The target was the regulatory protein zeste from Aphidinae.

Target sequence: MTDTKRPRGKNFLESEKEMLIDLIVPHKSIIENIKTDNATNKSKDSIWEQITIDYNTHQQSGIRSISQLKNVYDNLKRVTRKEKSDQKVSYILNTLINFSH

Starting nanobody, numbered sequentially along the chain: QVQLQESGGGLVQPGGSLRLSCTASESISSLNTMGWYRQISGKERELVARISISEGYTDYSDSVKGRFTITRDNTKNTVYLQMNSLKRGDTAVYYCNAFRPRRGRMADIWGQGTQVTVSS

Predicted starting complex, target first:
Amino acid sequence: MTDTKRPRGKNFLESEKEMLIDLIVPHKSIIENIKTDNATNKSKDSIWEQITIDYNTHQQSGIRSISQLKNVYDNLKRVTRKEKSDQKVSYILNTLINFSH
Amino acid sequence: QVQLQESGGGLVQPGGSLRLSCTASESISSLNTMGWYRQISGKERELVARISISEGYTDYSDSVKGRFTITRDNTKNTVYLQMNSLKRGDTAVYYCNAFRPRRGRMADIWGQGTQVTVSS
Repeated sequence: MTDTKRPRGKNFLESEKEMLIDLIVPHKSIIENIKTDNATNKSKDSIWEQITIDYNTHQQSGIRSISQLKNVYDNLKRVTRKEKSDQKVSYILNTLINFSH
Repeated sequence: QVQLQESGGGLVQPGGSLRLSCTASESISSLNTMGWYRQISGKERELVARISISEGYTDYSDSVKGRFTITRDNTKNTVYLQMNSLKRGDTAVYYCNAFRPRRGRMADIWGQGTQVTVSS
């Protein structure tokens, strides 16, 4: 019976991740602001509310909360940084492999 | 601006089939989703079927599941709606939709609509 409460946790579609990033881009300076003052926090909250409304108008894989969208955004940033690092390692490995031939 | 051209509507008997086509004026690879909505006379426009362009993920309204199939052909910039086992309640104007979020703008693009009439 506990499993019936999980369907909202479907994996995000790549199209939904793309939509989320496009919604965030014009607000990047505020969303990525490290200040914790009251005015900055209110601006972030308002922006995330609007992003979430817009996202949910076009979602396919399920309605999402603000916290779920924030988590996906944080994961996307983390994965992108890892891919850049792995690309450097990949260049080095490819060079060594080609050089040994 | 992307323009959408629908075709394939018409008159059909109950139990019959139609295939709608929607062709975009530009490559659909830049679009997020394409799909079909319908407006039954006197009612609000409602989702029928939608496909994500990058993944091919589909969703359908409950009223058409198992009867309608949406597909895409990226090389022709076209989305198709195969409508089988048509019912009188499927009579509506069918609109092609494309969705392209861009810099925080939620841009839905609509075709002119094509009439589907299910009548004996």

All structures, and all gains or losses in binding, were computed rather than measured.

## Mutant 1: R50→H

Binder R50, in CDR2, hydrogen-bonded to the backbone of target Q59 and rested against Q60. The R50→H mutant's predicted affinity sank far below that of the starting design, which remained the current lead. No reliable bound structure emerged. Histidine may have been too short to reach the same backbone.

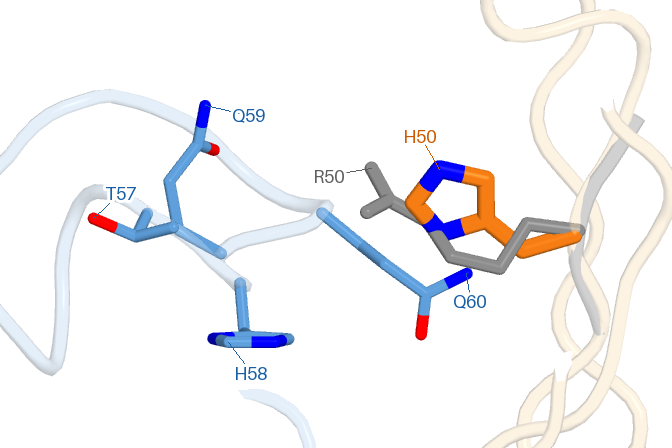
R50→H laid onto the earlier design's pose, with the old side chain gray, the new one orange and target T57, H58, Q59 and Q60 blue. Throughout, dashed lines are the polar contacts of just the one model drawn; the text goes by what most predictions agree on, which may be fewer bonds.

## Mutant 2: P101→V

Binder P101, in CDR3, lay against target M19 and D22. The P101→V replacement increased predicted affinity, and this mutant became the current lead. Valine kept both contacts and added target L23, probably covering this hydrophobic patch of helix more fully. Elsewhere, binder D59 gained a hydrogen bond to target Q60 and the binder's R103 backbone gained one to target D22, while target S15 packed against binder E55 instead of N32.

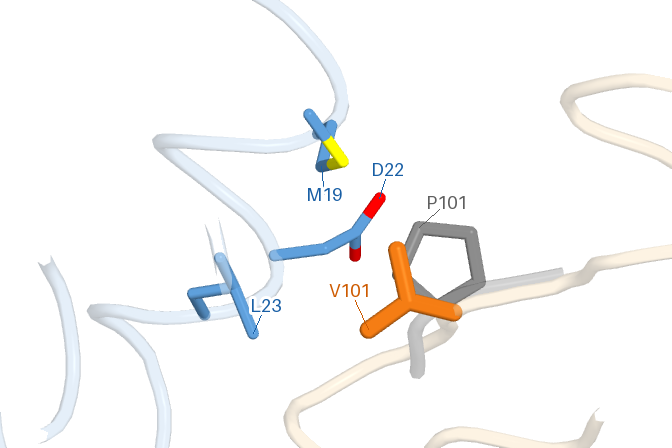
P101→V with target M19, D22 and L23.

## Mutant 3: F99→Y

The ring of binder F99, in CDR3, contacted target M19 and H58. With F99→Y, modelled binding came out weaker than for the current lead. Tyrosine touched the same residues, so the contacts did not explain the loss. Its hydroxyl may have been costly to bury without a partner.

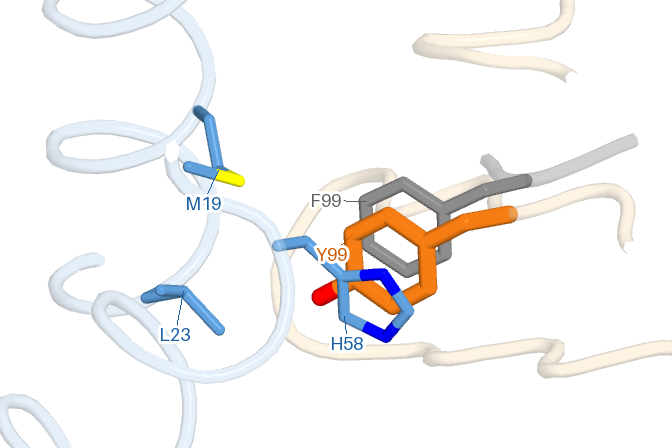
F99→Y with target M19, L23 and H58.

## Mutant 4: V101→R

Binder V101 sat against target M19, D22 and L23. In summary, V101→R was a large predicted setback. Arginine formed salt bridges with target E18 and D22 and bonded to the E18 backbone, but gave up L23. Binder D59 also lost its hold on target Q60. The new charge pairs apparently could not repay the lost contacts and the cost of stripping water from charged groups.

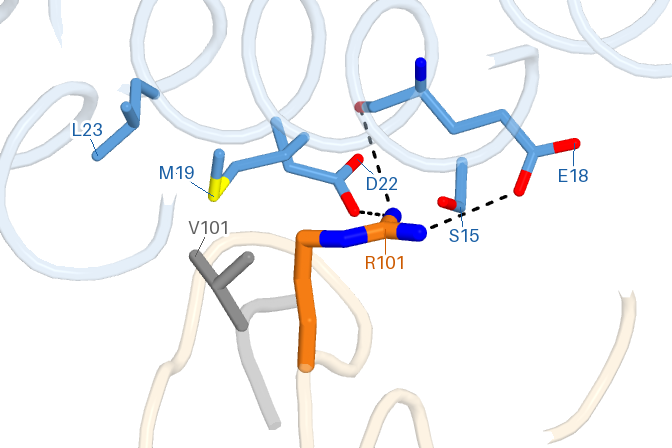
V101→R with target S15, E18, M19, D22 and L23.

## Mutant 5: N32→Q

Binder N32, in CDR1, only grazed target M19. Computationally, the binder carrying N32→Q bound less well than the current lead. Glutamine reached target S15 and hydrogen-bonded to its backbone, while the bond from binder D59 to target Q60 disappeared. The longer side chain may have nudged the binder out of its better fit.

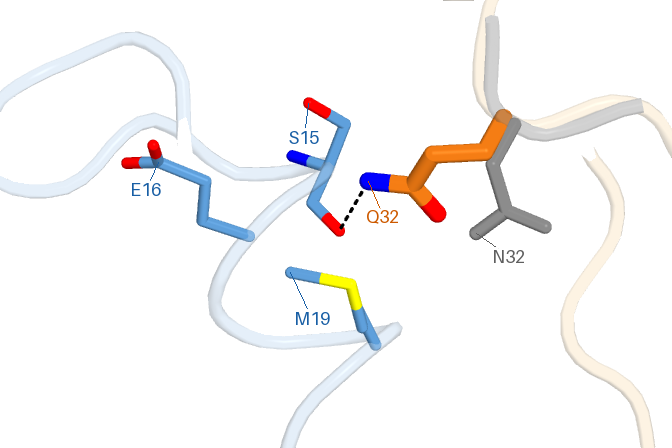
N32→Q with target S15, E16 and M19.

## Mutant 6: F99→R

Binder F99 presented a nonpolar ring to target M19 and H58. For F99→R, predicted binding was much lower. The complex could not be modelled with confidence. A flexible, charged side chain was probably a poor substitute for a flat ring beside methionine and histidine.

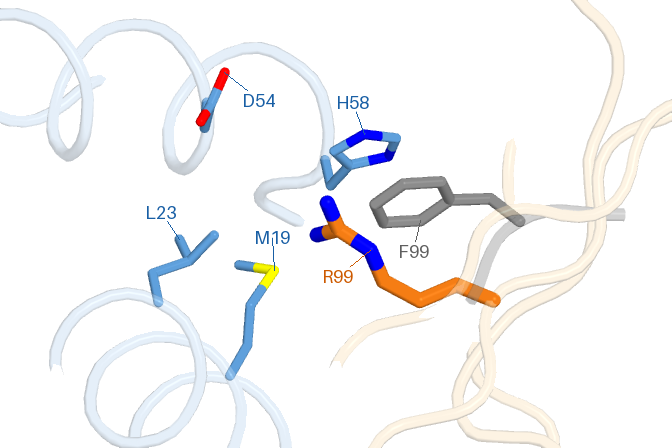
F99→R with target M19, L23, D54 and H58.

## Mutant 7: T33→I

Binder T33, in CDR1, made only glancing contact with target Q60. The T33→I mutant's computed affinity fell far below the current lead's, and its placement on the target was uncertain. So light a contact did not explain the loss, though the threonine's size or hydroxyl may have mattered to the surrounding loops.

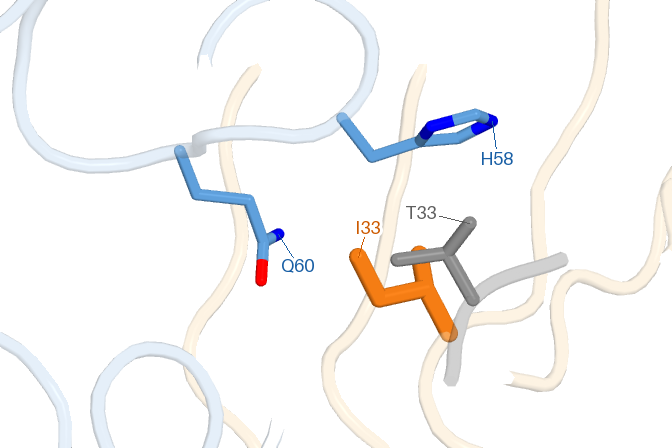
T33→I with target H58 and Q60.

## Mutant 8: G104→K

Binder G104, in CDR3, shared a backbone-to-backbone hydrogen bond with target D22. The G104→K replacement sharply decreased predicted affinity and left no trustworthy pose. Glycine permits tight turns and close backbone approaches, either of which lysine could have prevented.

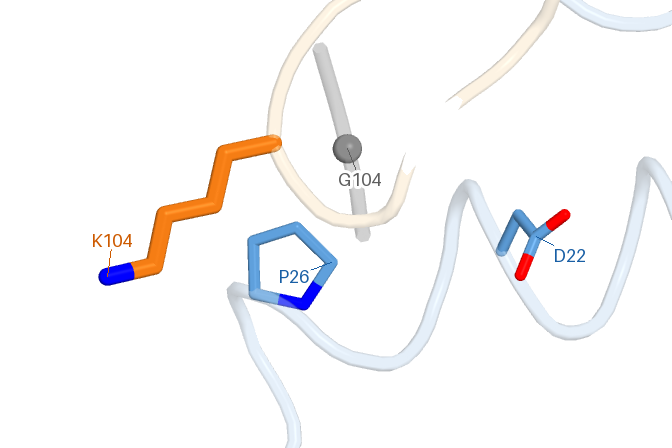
G104→K with target D22 and P26.

## Mutant 9: D108→T

Binder D108, in CDR3, brushed target H58. With D108→T, modelled binding came out about equal to the current lead's, and the replacement was not kept. Threonine touched the histidine just as lightly, suggesting that the negative charge contributed little.

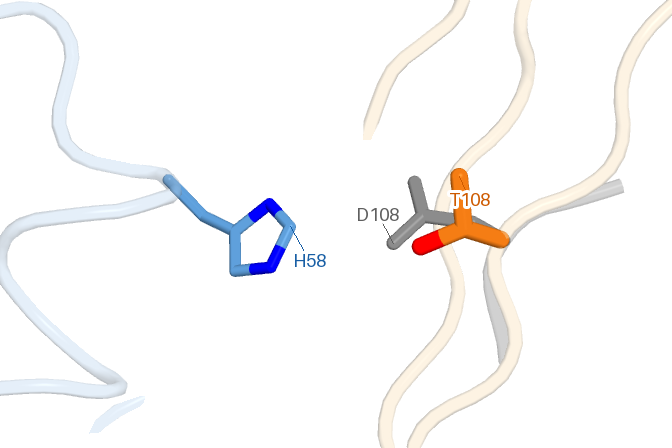
D108→T with target H58.

## Mutant 10: Y57→H

Binder Y57, in CDR2, leaned on target L13 and Q60, and its backbone hydrogen-bonded to Q60. The prediction for Y57→H amounted to a setback. Histidine preserved those contacts, but binder D59 lost its bond to target Q60. The smaller, more polar ring probably covered the leucine less well.

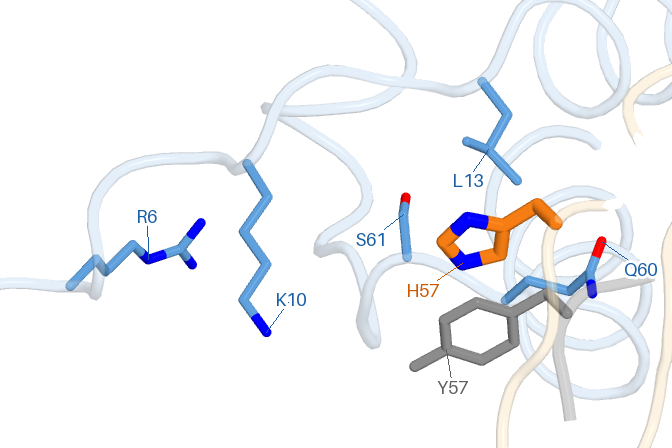
Y57→H with target R6, K10, L13, Q60 and S61.

## Mutant 11: F99→V

Binder F99 spanned target M19 and H58. Computationally, the binder carrying F99→V bound far less favorably than the current lead, with no dependable bound arrangement. Valine was presumably too short to bridge the two residues. Together with the tyrosine and arginine mutants, this suggested a need for both bulk and a nonpolar surface.

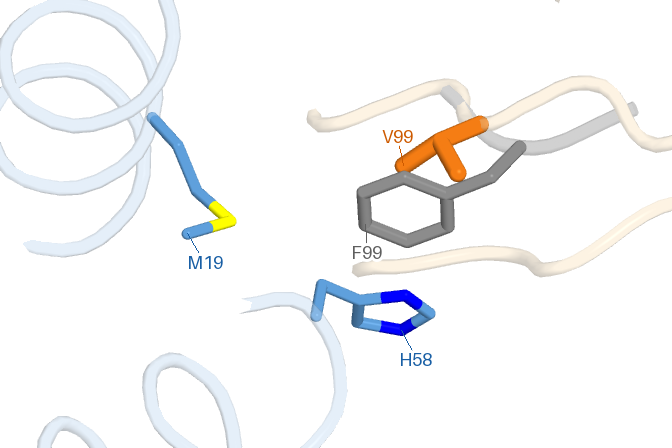
F99→V with target M19 and H58.

## Mutant 12: M106→Y

Binder M106, in CDR3, nestled against target L23, D54 and H58. For M106→Y, computed binding was lower. Tyrosine added a hydrogen bond to target D54 but lost H58, and binder V101 lost contact with target L23. The rigid ring probably fitted this surface less well than flexible methionine.

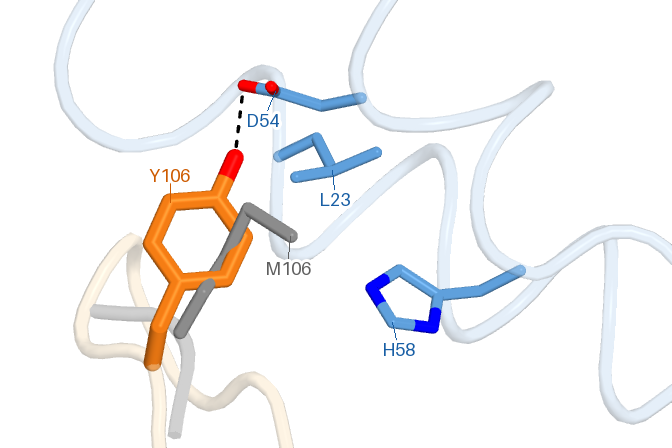
M106→Y with target L23, D54 and H58.

## Mutant 13: Y57→T

Binder Y57 packed against target L13 and Q60. The Y57→T mutant's predicted affinity dropped far below the current lead's. Threonine still touched L13 and kept the backbone bond to Q60, but no longer packed against that glutamine. Binder R103 also left target V25. Given the milder loss with histidine, a broad ring appeared to matter here.

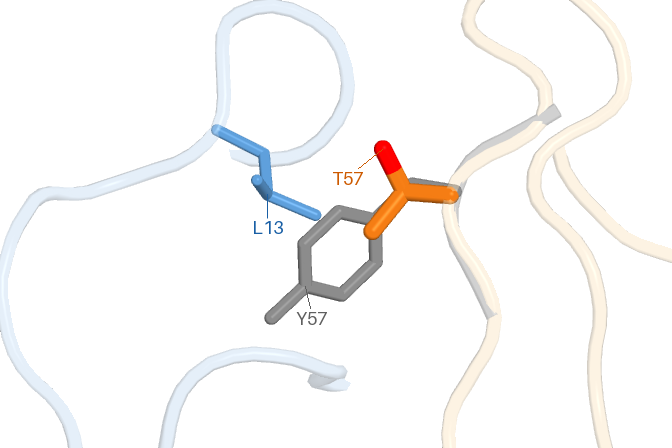
Y57→T with target L13, the old binder laid onto the new pose.

## Mutant 14: T33→S

Binder T33 lay just within reach of target Q60. The T33→S replacement greatly decreased modelled affinity. Serine made no consistent target contact, binder D59 lost its bond to target Q60, and binder R103 lost target V25. Since isoleucine also fared badly, threonine's branched shape and hydroxyl may both have helped position the loops.

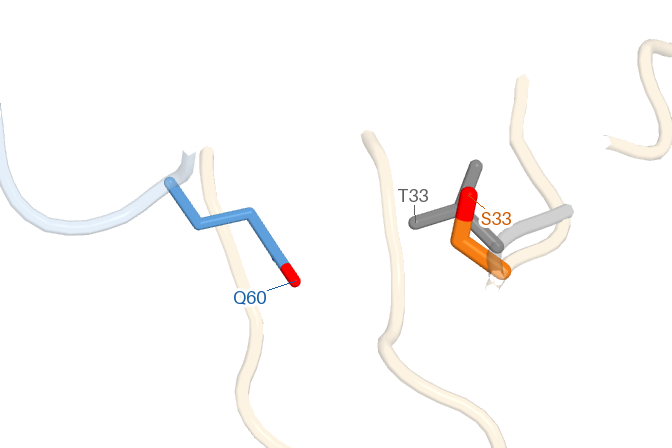
T33→S with target Q60.

## Mutant 15: I51→M

Binder I51, in CDR2, skimmed target Q60. With I51→M, predicted binding came out about level with the current lead's, so isoleucine stayed. Methionine made the same marginal contact, suggesting that either hydrophobic side chain could serve.

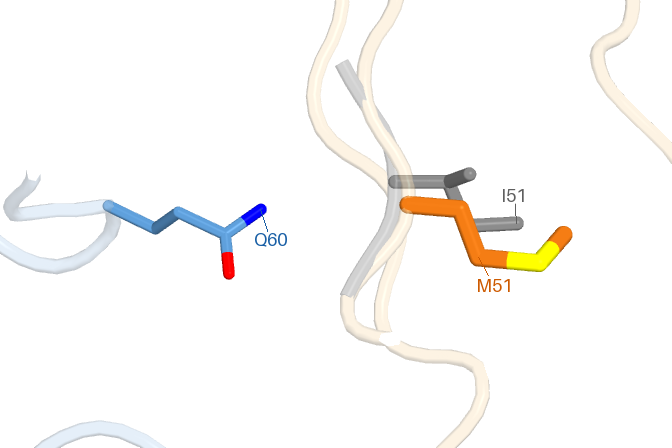
I51→M with target Q60.

## Mutant 16: S52→G

Binder S52, in CDR2, lightly touched target S15 and Q60. In summary, S52→G was a predicted improvement, and it joined V101 in the current lead.

Glycine only grazed Q60, but nearby contacts shifted. Binder T33 settled against target Q60, and binder R50 gained a bond to the backbone of target T57 and packing against H58. Binder E55 lost its packing against target E14 and S15, and binder Y57 its backbone bond to target Q60. Removing the side chain may have let the loop reseat more favorably.

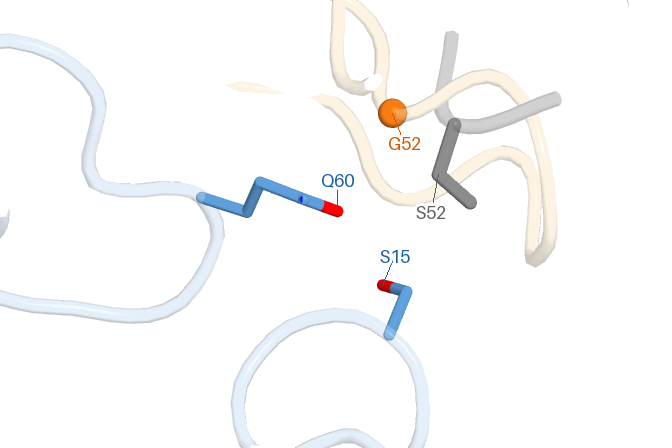
S52→G with target S15 and Q60.

## Mutant 17: D59→N

In the current lead, binder D59 of CDR2 hydrogen-bonded to target Q59. For D59→N, predicted binding was higher, and the replacement was kept. Asparagine retained that bond and added one to the backbone of target Q60, probably because its amide can donate hydrogen bonds as well as accept them. Binder E55 meanwhile traded packing against target L13 for S15.

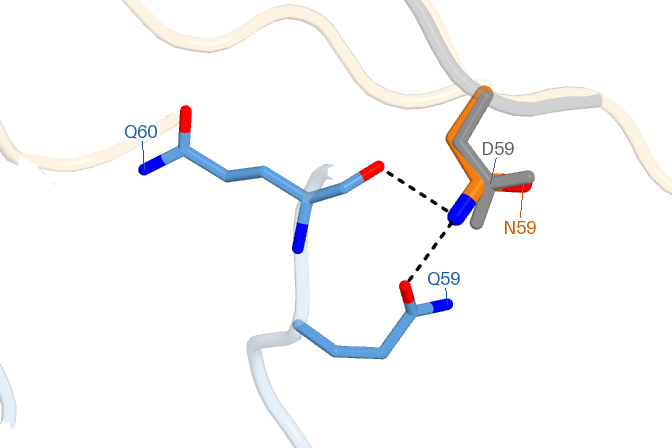
D59→N with target Q59 and Q60, the old binder laid onto the new pose.

## The resulting design

The best design carried P101→V + S52→G + D59→N. It was predicted to bind far better than the starting nanobody, with a confidently modelled interface.

Final sequence: QVQLQESGGGLVQPGGSLRLSCTASESISSLNTMGWYRQISGKERELVARIGISEGYTNYSDSVKGRFTITRDNTKNTVYLQMNSLKRGDTAVYYCNAFRVRRGRMADIWGQGTQVTVSS

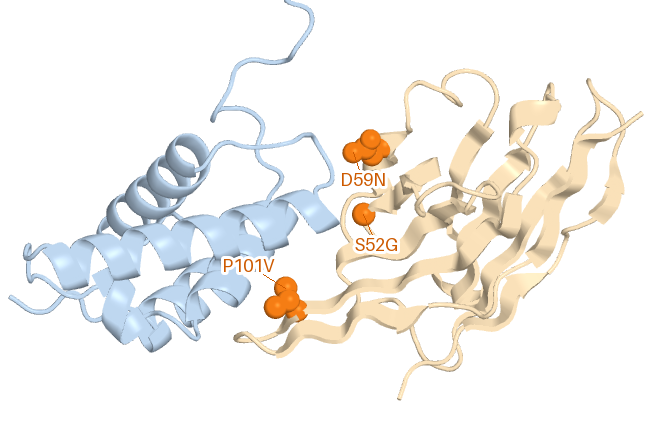
The whole final complex, with the target pale blue, the binder pale orange and the side chains that differ from the start as orange spheres.

## What the target wanted

In CDR3, the predictions favored nonpolar side chains over the target's helical surface: V101 against target M19, D22 and L23, the F99 ring against target M19 and H58, and flexible M106 against target L23 and D54. Binder R103 and G104 held target D22 through their backbones, with glycine strongly preferred to lysine at 104.

Around target T57 to S61, they favored side chains able to hydrogen-bond to the backbone, namely the binder's long R50 and neutral N59, along with the broad Y57 ring over target L13, Q60 and S61. Binder E55 bonded to the backbone of target E14 and S15. The binder also did best with glycine at 52, threonine at 33 and asparagine at 32, while positions 51 and 108 each tolerated the one replacement tried.

The predictions argued against shortening binder R50 or Y57, putting arginine at 99 or 101, shrinking F99, or introducing tyrosine at 99 or 106. Added salt bridges or hydrogen bonds at 32, 101 and 106 came at the expense of existing contacts, and those trades were disfavored.